The binder covers a surface of the Carnobacterium ribosomal protein S18-alanine N-acetyltransferase that combines an aromatic pocket, strands bearing acidic side chains, and loops with exposed rings. The starting design is a 71-residue minibinder with two helices and a short tail.

Target: MENEKYTKKQIEIDYRFSSIEETSYTAKDLFDLAEVSYPHGSPWSTETFKKDLKQPYVQYEIICLGTELLGFIGYRQLFDEVELTNIAVHPKVQGQGLSQAFLVQWIKKLHQARVIHLEVRKSNQVAIHVYKKVGFKLINIRQDYYDYPVEDAVIMNLEIKEE

Starting binder: SAEKEYLQRKIDRQYRKAMSAGIKELNASDSPEEREEILAEIEEIEKMRRLANVAVQDEEYVRELRRFGAQ

A model of the two together, with the target as the first chain:
Amino acid sequence: MENEKYTKKQIEIDYRFSSIEETSYTAKDLFDLAEVSYPHGSPWSTETFKKDLKQPYVQYEIICLGTELLGFIGYRQLFDEVELTNIAVHPKVQGQGLSQAFLVQWIKKLHQARVIHLEVRKSNQVAIHVYKKVGFKLINIRQDYYDYPVEDAVIMNLEIKEE
Amino acid sequence: SAEKEYLQRKIDRQYRKAMSAGIKELNASDSPEEREEILAEIEEIEKMRRLANVAVQDEEYVRELRRFGAQ
Repeated sequence: MENEKYTKKQIEIDYRFSSIEETSYTAKDLFDLAEVSYPHGSPWSTETFKKDLKQPYVQYEIICLGTELLGFIGYRQLFDEVELTNIAVHPKVQGQGLSQAFLVQWIKKLHQARVIHLEVRKSNQVAIHVYKKVGFKLINIRQDYYDYPVEDAVIMNLEIKEE
Repeated sequence: SAEKEYLQRKIDRQYRKAMSAGIKELNASDSPEEREEILAEIEEIEKMRRLANVAVQDEEYVRELRRFGAQ
């Protein structure tokens, strides 16, 4: 497990970033966090998290404080292309720059990644703003991509320059 | 379904790009040991493509992927 201090929020808060595989967190833990992180509850069932965790090309990065799970990034890496597929950050630490810091730390840990893709609801301007601050750029819009409700997706990517 | 076809096209693009890179490395390699490592990487690329395509066949799973995204 990798320990890092996050001083932007508070000097002595010691958030820990790690791969979920290095922890005992489960699909239920991911579901419970998503349930409280989204206004209408988790977009995925626990069963869907279980299926996702079983995929060999799928990985989860988590952030915690002590034993408390505060966030996760679920992603797929096929070769040098990464797709961010799901993300949640606990509401008690939302709005404090932790989402941006979490994304930056996750990107730094990626192995041999050239580009990261994501889809986000067009109406979710808060998330889009965070992604832009991290360096993601709008590439395309897909009409009627999402369900419940039907909504366009903004397609964004971040190219990772290796020097 | 449209989502399934979209995901399949994404996987195929990623596969073709990775294979192209692997083949270029193989063509530039002079060492038997390096060539063996590159061939093993290419085999892993093939394996990952097969697994990704199997997952795409689970329509319920694929449908729920759209509900989350990076939102």

At the outset, the helices lie against target Tyr57, Leu78 and Phe79, and binder Phe68 occupies the pocket around target Tyr38, Pro43, Trp44, Phe49 and Phe72. All structures and outcomes are computed predictions, not measurements. Each candidate is made from and compared with the baseline, the best design so far.

## Candidate 1

Leu51Met, Leu65His and Phe68Tyr all fall in the second helix. Leu51 rests on target Pro56, Leu65 lies against target Trp44 and Arg76, and Phe68 fills the pocket. The candidate scores below the baseline and is dropped. It has no reliable pose, though polar groups may be costly where hydrophobic side chains were packed.

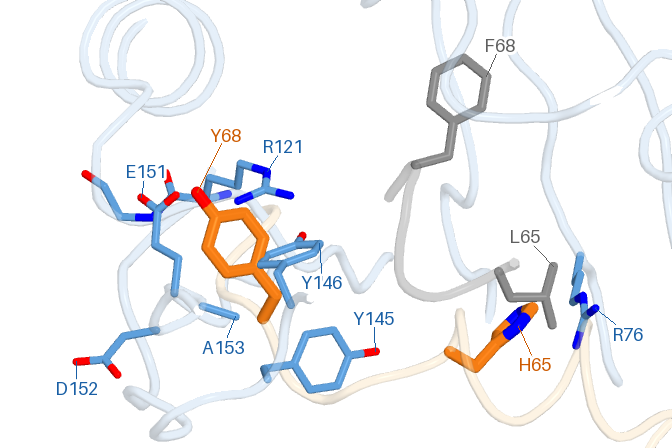
Phe68Tyr and Leu65His overlaid on the baseline pose, with old side chains gray, new ones orange, and target residues, including Arg76, Arg121 and Tyr145, blue. In every panel, a dashed line is a polar contact in that particular model; the text goes by what most predictions agree on, which may be fewer bonds.

## Candidate 2

Arg49Tyr and Ala55Met change two lightly engaged positions in the second helix: Arg49 has no consistent partner, and Ala55 only grazes target Gln55 and Tyr57. The predicted effect is positive, and both edits enter the baseline. Met55 packs against target Tyr57, Tyr49 brushes target Phe79, and binder Arg13 gains a salt bridge to target Glu81. Methionine plausibly covers a ring that alanine can hardly reach, though either edit could be responsible.

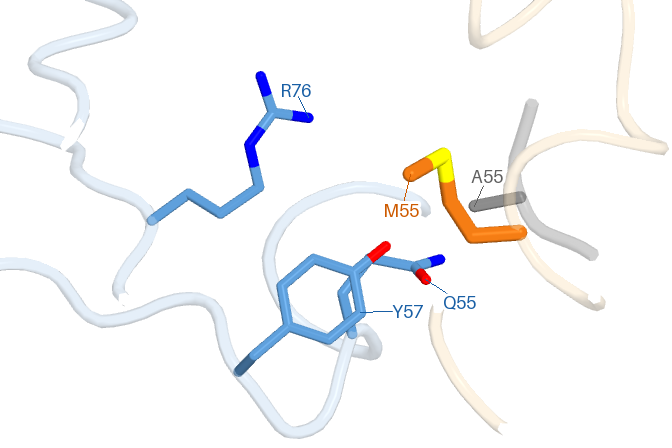
Ala55Met beside target Gln55, Tyr57 and Arg76.

## Candidate 3

The edits are Tyr49Ser, Phe68Asn and Gln71Trp. Tyr49 skims target Phe79, Phe68 sits in the pocket, and the terminal Gln71 hydrogen-bonds through its backbone to target Tyr38 and Asn124. This combination scores below the baseline. Its placement is uncertain, but a small polar asparagine is probably a poor substitute for a ring among aromatic walls.

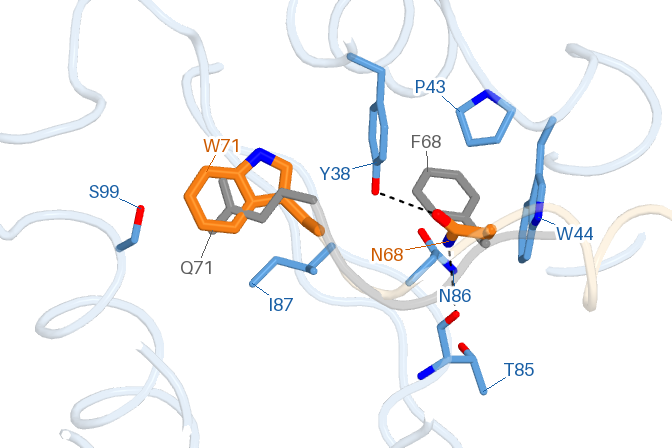
Phe68Asn and Gln71Trp with target Tyr38, Pro43, Trp44 and Asn86.

## Candidate 4

Met48Arg, Glu64Asp and Leu65Ala alter the second helix. Met48 covers target Leu78 and Phe79, Glu64 meets target Trp44 and Thr48, and Leu65 also leans on that tryptophan. The predicted effect is negative, so the baseline stands. No dependable pose emerges; shorter side chains and a charge on a hydrophobic patch could each cost packing.

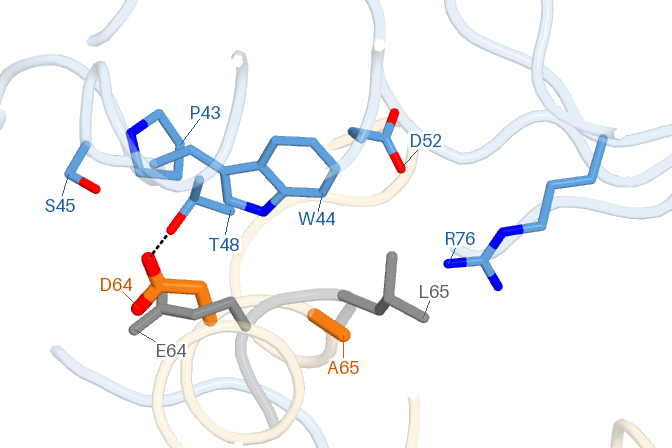
Glu64Asp and Leu65Ala near target Trp44, Thr48 and Arg76.

## Candidate 5

Gln14Lys in the first helix is paired with Ala70Met in the tail. Gln14 touches target Phe79 and hydrogen-bonds to target Glu81, while Ala70 sits against target Tyr131. The pair scores below the baseline, and its contacts cannot be assigned. Lysine may disturb the glutamine's fit, or methionine may lack room while binder Phe68 holds the pocket.

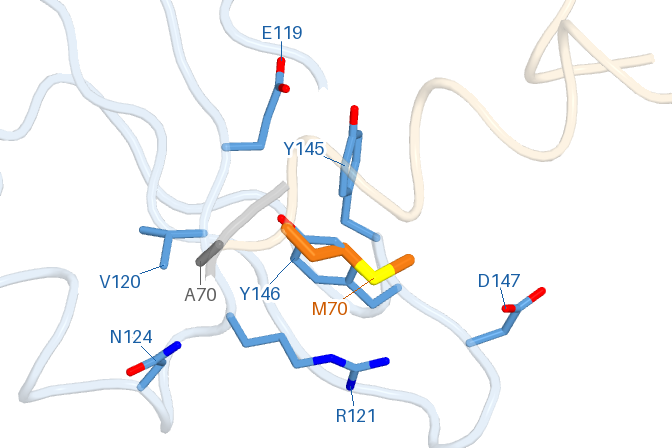
Ala70Met overlaid on the baseline pose, with target Glu119, Arg121 and Asn124.

## Candidate 6

Met55Leu and Arg66Trp replace second-helix residues that lie against target Tyr57 and Tyr145, respectively. Together they have a negative predicted effect, and neither is kept. Without a trustworthy pose the cause is open: branched leucine may lack methionine's reach, or tryptophan may be too bulky.

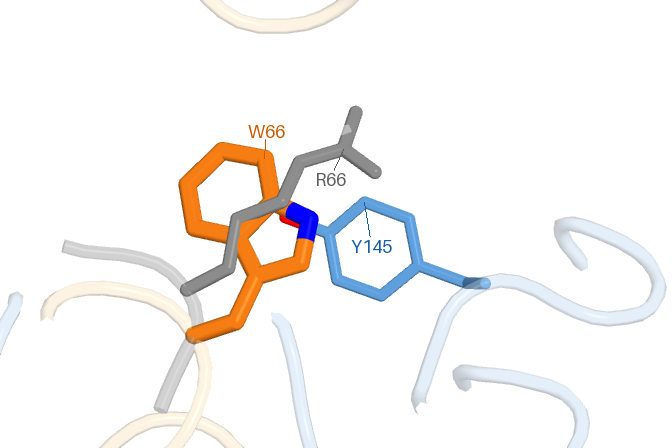
Arg66Trp with target Tyr145.

## Candidate 7

Ile11Val, Arg67Ala and Gln71Ser shorten a side chain in each helix and the tail. Ile11 grazes target Leu78, Arg67 hydrogen-bonds to the backbone of target Pro43, and Gln71 contacts target Tyr38 and Asn124. The result scores below the baseline. The binder is not placed reliably, but several small losses of contact may add up.

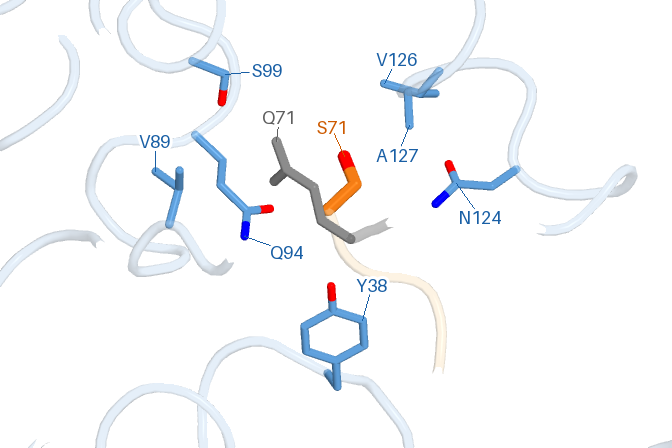
Gln71Ser overlaid on the baseline pose, with target Tyr38, Asn124 and Ala127.

## Candidate 8

Tyr61Val comes with Gln71Arg. From the second helix, Tyr61 lies along target Lys51, Asp52 and Gln55 and hydrogen-bonds to the aspartate; Gln71 rests on target Tyr38. The predicted effect is negative. The new contacts are uncertain, although valine has no polar group to offer target Asp52, which may contribute.

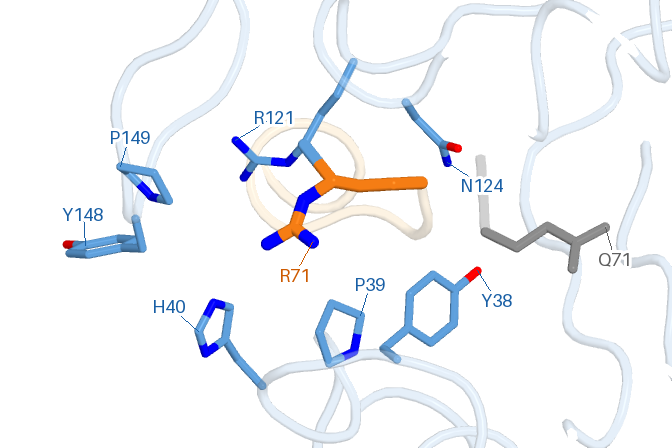
Gln71Arg among target Tyr38, Arg121, Asn124 and Tyr148.

## Candidate 9

This candidate combines Ala18Arg, Tyr61Arg and Gln71Asn. Ala18, in the first helix, touches target Phe79, Tyr61 hydrogen-bonds to target Asp52, and Gln71 contacts target Tyr38 and Asn124. It scores above the baseline and replaces it.

Arg18 stays on target Phe79 and adds a salt bridge to target Asp80. Arg61 pairs with target Asp52 and hydrogen-bonds to target Tyr57, while Asn71 gains a hydrogen bond to the backbone of target Glu119. The pose also shifts: binder Phe68 moves out to target Pro43 and Tyr148, and binder Ala70 settles at the pocket. Charge pairing and the reseated tail may both help, but their effects cannot be separated.

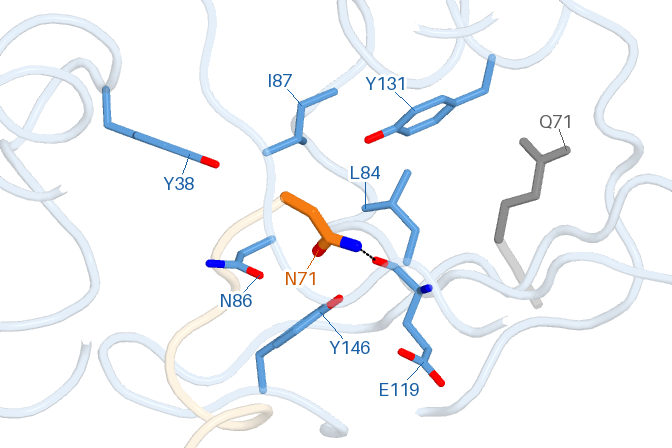
Gln71Asn, with the old binder overlaid on the new pose, near target Tyr38, Glu119 and Tyr131.

## Candidate 10

Arg18Leu and Ala52Ile approach one patch from different helices. Arg18 engages target Phe79 and Asp80, and Ala52 lightly touches target Leu78 and Phe79. The predicted effect is strongly negative, with no credible pose. Leucine gives up the salt bridge while offering no broad ring in exchange, and isoleucine may crowd the interface; either could matter.

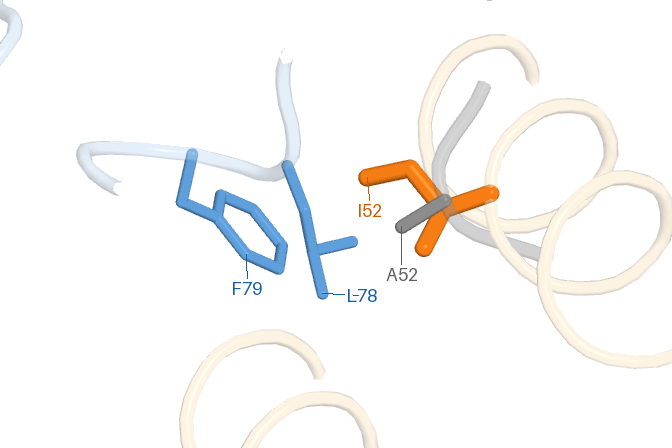
Ala52Ile beside target Leu78 and Phe79.

## Candidate 11

Met55Tyr, Asp58Tyr and Arg67Phe put rings along the second helix. Met55 contacts target Tyr57 and Arg76, Asp58 hydrogen-bonds to that tyrosine, and Arg67 forms a salt bridge with target Asp147. The candidate scores far below the baseline. Its geometry is unresolved, but crowding around target Tyr57 and the lost charge pair are plausible causes.

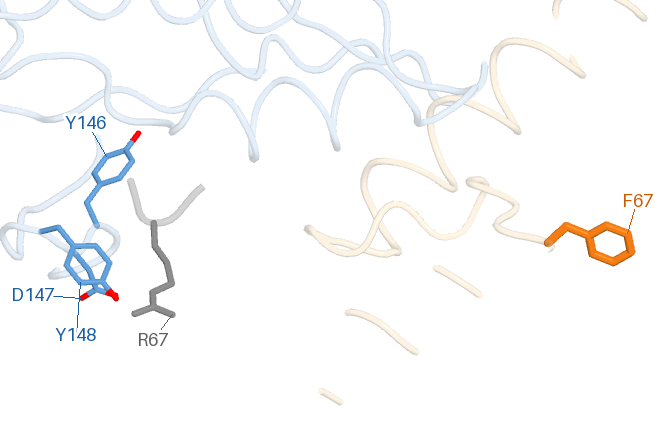
Arg67Phe overlaid on the baseline pose, with target Tyr146, Asp147 and Tyr148.

## Candidate 12

Arg61Tyr and Asn71Gln restore starting residues, alongside Phe68Arg. Arg61 pairs with target Asp52, Phe68 lies against target Pro43 and Tyr148, and Asn71 bonds to the backbone of target Glu119. A large negative effect is predicted, and the pose is unreliable. The reversions may undo useful polar contacts, and Arg68 may be repelled by target Arg121.

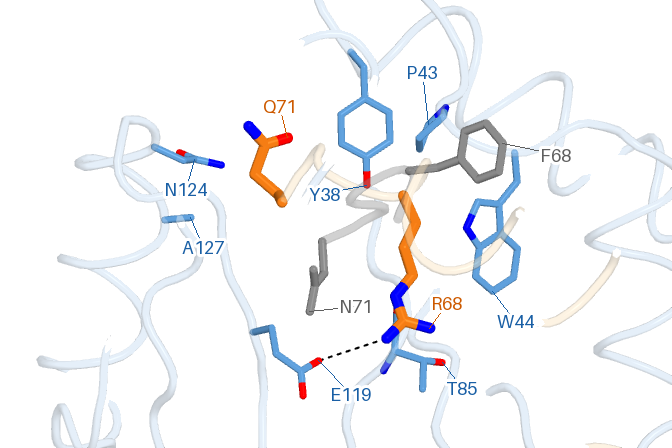
Asn71Gln and Phe68Arg with target Tyr38, Pro43, Trp44 and Glu119.

## Candidate 13

Arg18Trp accompanies Ala70Met. Arg18 contacts target Phe79 and Asp80, while Ala70 touches target Pro43, Trp44 and Asn86. The pair scores above the baseline and is carried forward.

Trp18 lies on the same target residues as the arginine, without the salt bridge. Met70 reaches target Ala34, Tyr38, Phe49 and Phe72, filling the pocket that binder Phe68 originally held. The same edit is part of candidate 5, which scores below its baseline. The vacated pocket may explain the difference, although the partner edit differs too.

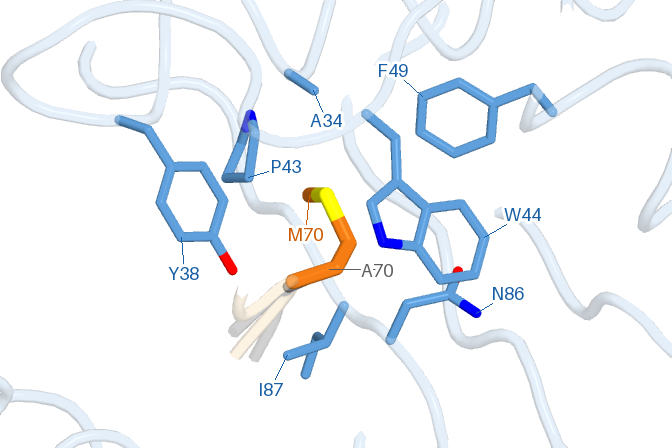
Ala70Met among target Ala34, Tyr38, Pro43, Trp44 and Phe49.

## Candidate 14

The edits are Gln14Leu, Met70Gln and Asn71Gln. Gln14 rests on target Phe79, Met70 fills the pocket, and Asn71 hydrogen-bonds to target Tyr38, Glu119 and Tyr131. The predicted effect is negative. Leu14 keeps its contact, but both tail glutamines only skim the target, and binder Phe68 loses its backbone bond to target Arg121. Glutamine is probably too polar for the pocket and too long at position 71.

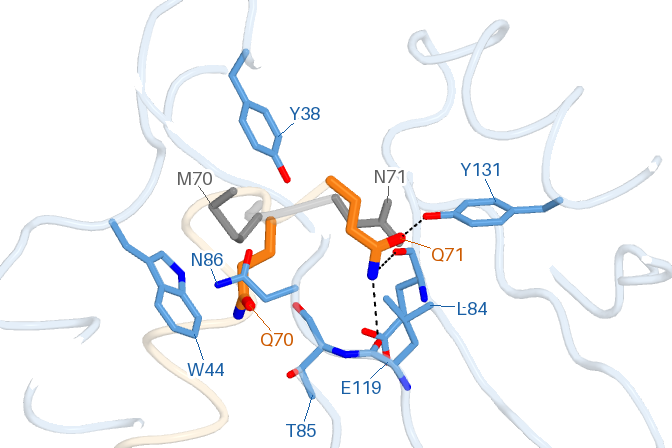
Met70Gln and Asn71Gln with target Tyr38, Trp44, Glu119 and Tyr131.

## Candidate 15

Ile11Ala, Leu51Asn and Phe68Trp replace residues lying against target Leu78, Pro56 and Tyr148, respectively. The candidate scores above the baseline, and all three edits are kept.

Ala11 makes only light contact, Asn51 meets target Tyr57, and Trp68 retains target Tyr148 and the backbone bond to target Arg121. Binder Lys10, Tyr15 and Trp18 gain packing on target Leu78, Phe79 and Gln112, respectively. The smaller alanine may let the first helix settle closer, while position 68, now outside the pocket, appears to have room for a larger ring.

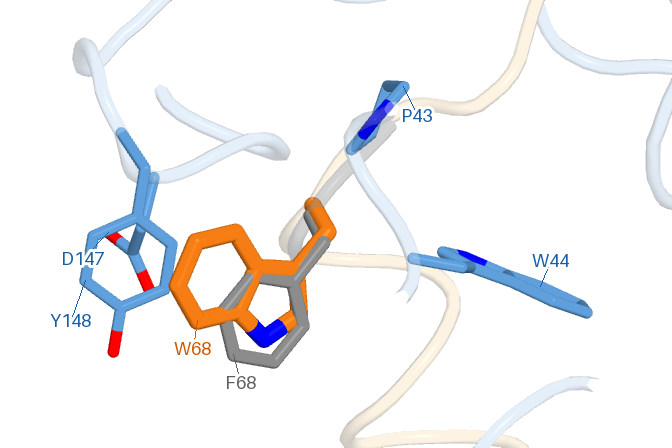
Phe68Trp near target Pro43, Trp44, Asp147 and Tyr148.

## Candidate 16

Lys10Ala and Asp58Thr remove a charge from each helix. Lys10 lies on target Leu78 and forms a salt bridge with target Glu81; Asp58 contacts target Gln55 and Tyr57. This pair scores far below the baseline. Ala10 has no lasting contact, Thr58 keeps the hydrogen bond to target Tyr57 but loses the packing, and binder Trp68 loses its bond to target Arg121. The missing salt bridge is a likely contributor, though it is not tested alone.

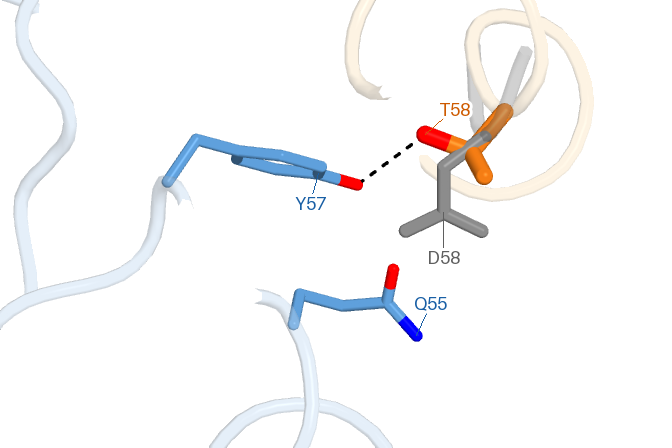
Asp58Thr beside target Gln55 and Tyr57.

## Candidate 17

Ile45Ala joins Arg61Tyr and Asn71Gln. Ile45, in the second helix, grazes target Phe79, Arg61 pairs with target Asp52, and Asn71 hydrogen-bonds to target Tyr38, Glu119 and Tyr131. The predicted effect is strongly negative. No reliable pose explains it, but candidate 12 shares both reversions, suggesting that binder Arg61, Asn71 or both matter.

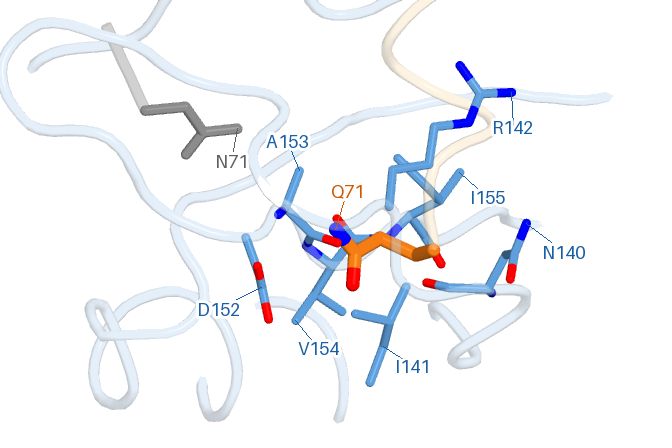
Asn71Gln overlaid on the baseline pose, with target Asn140, Arg142 and Asp152.

## What the predictions favor

Candidate 15 is the best design and scores far above the start. It carries Ile11Ala, Ala18Trp, Arg49Tyr, Leu51Asn, Ala55Met, Tyr61Arg, Phe68Trp, Ala70Met and Gln71Asn.

Final binder: SAEKEYLQRKADRQYRKWMSAGIKELNASDSPEEREEILAEIEEIEKMYRNANVMVQDEERVRELRRWGMN

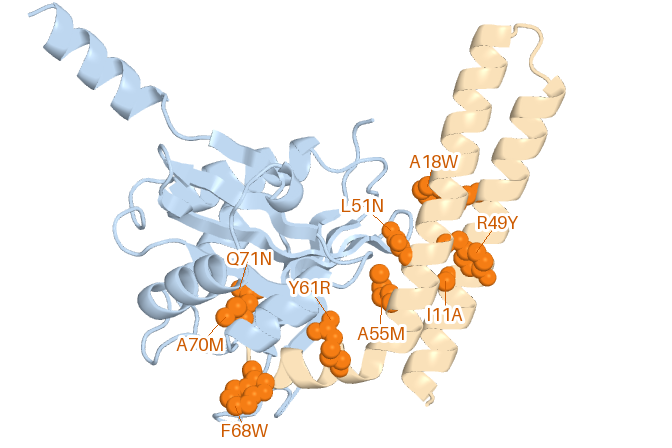
The final complex, with the target pale blue, the binder pale orange and side chains that differ from the start as orange spheres.

Because the edits come in groups, preferences at single positions remain inferences. The predictions favor a hydrophobic side chain in the target's aromatic pocket, supplied in the final pose by binder Met70. Beside it, they favor a short amide at position 71 for target Glu119 and Tyr131, and a large ring at 68 against target Tyr148. Along the helices, binder Tyr15, Trp18, Met48 and Tyr49 surround target Phe79, while flexible Met55 and compact Asp58 meet target Tyr57.

Positive side chains suit the target's acidic groups: binder Lys10 pairs with target Glu81, Arg61 with target Asp52, Arg66 with target Glu83 and Glu119, and Arg67 with target Asp147. The predictions disfavor combinations that strip these charges, put polar groups in the pocket, lengthen Asn71, or add bulk at binder positions 52, 55 and 58 beyond what the final design carries.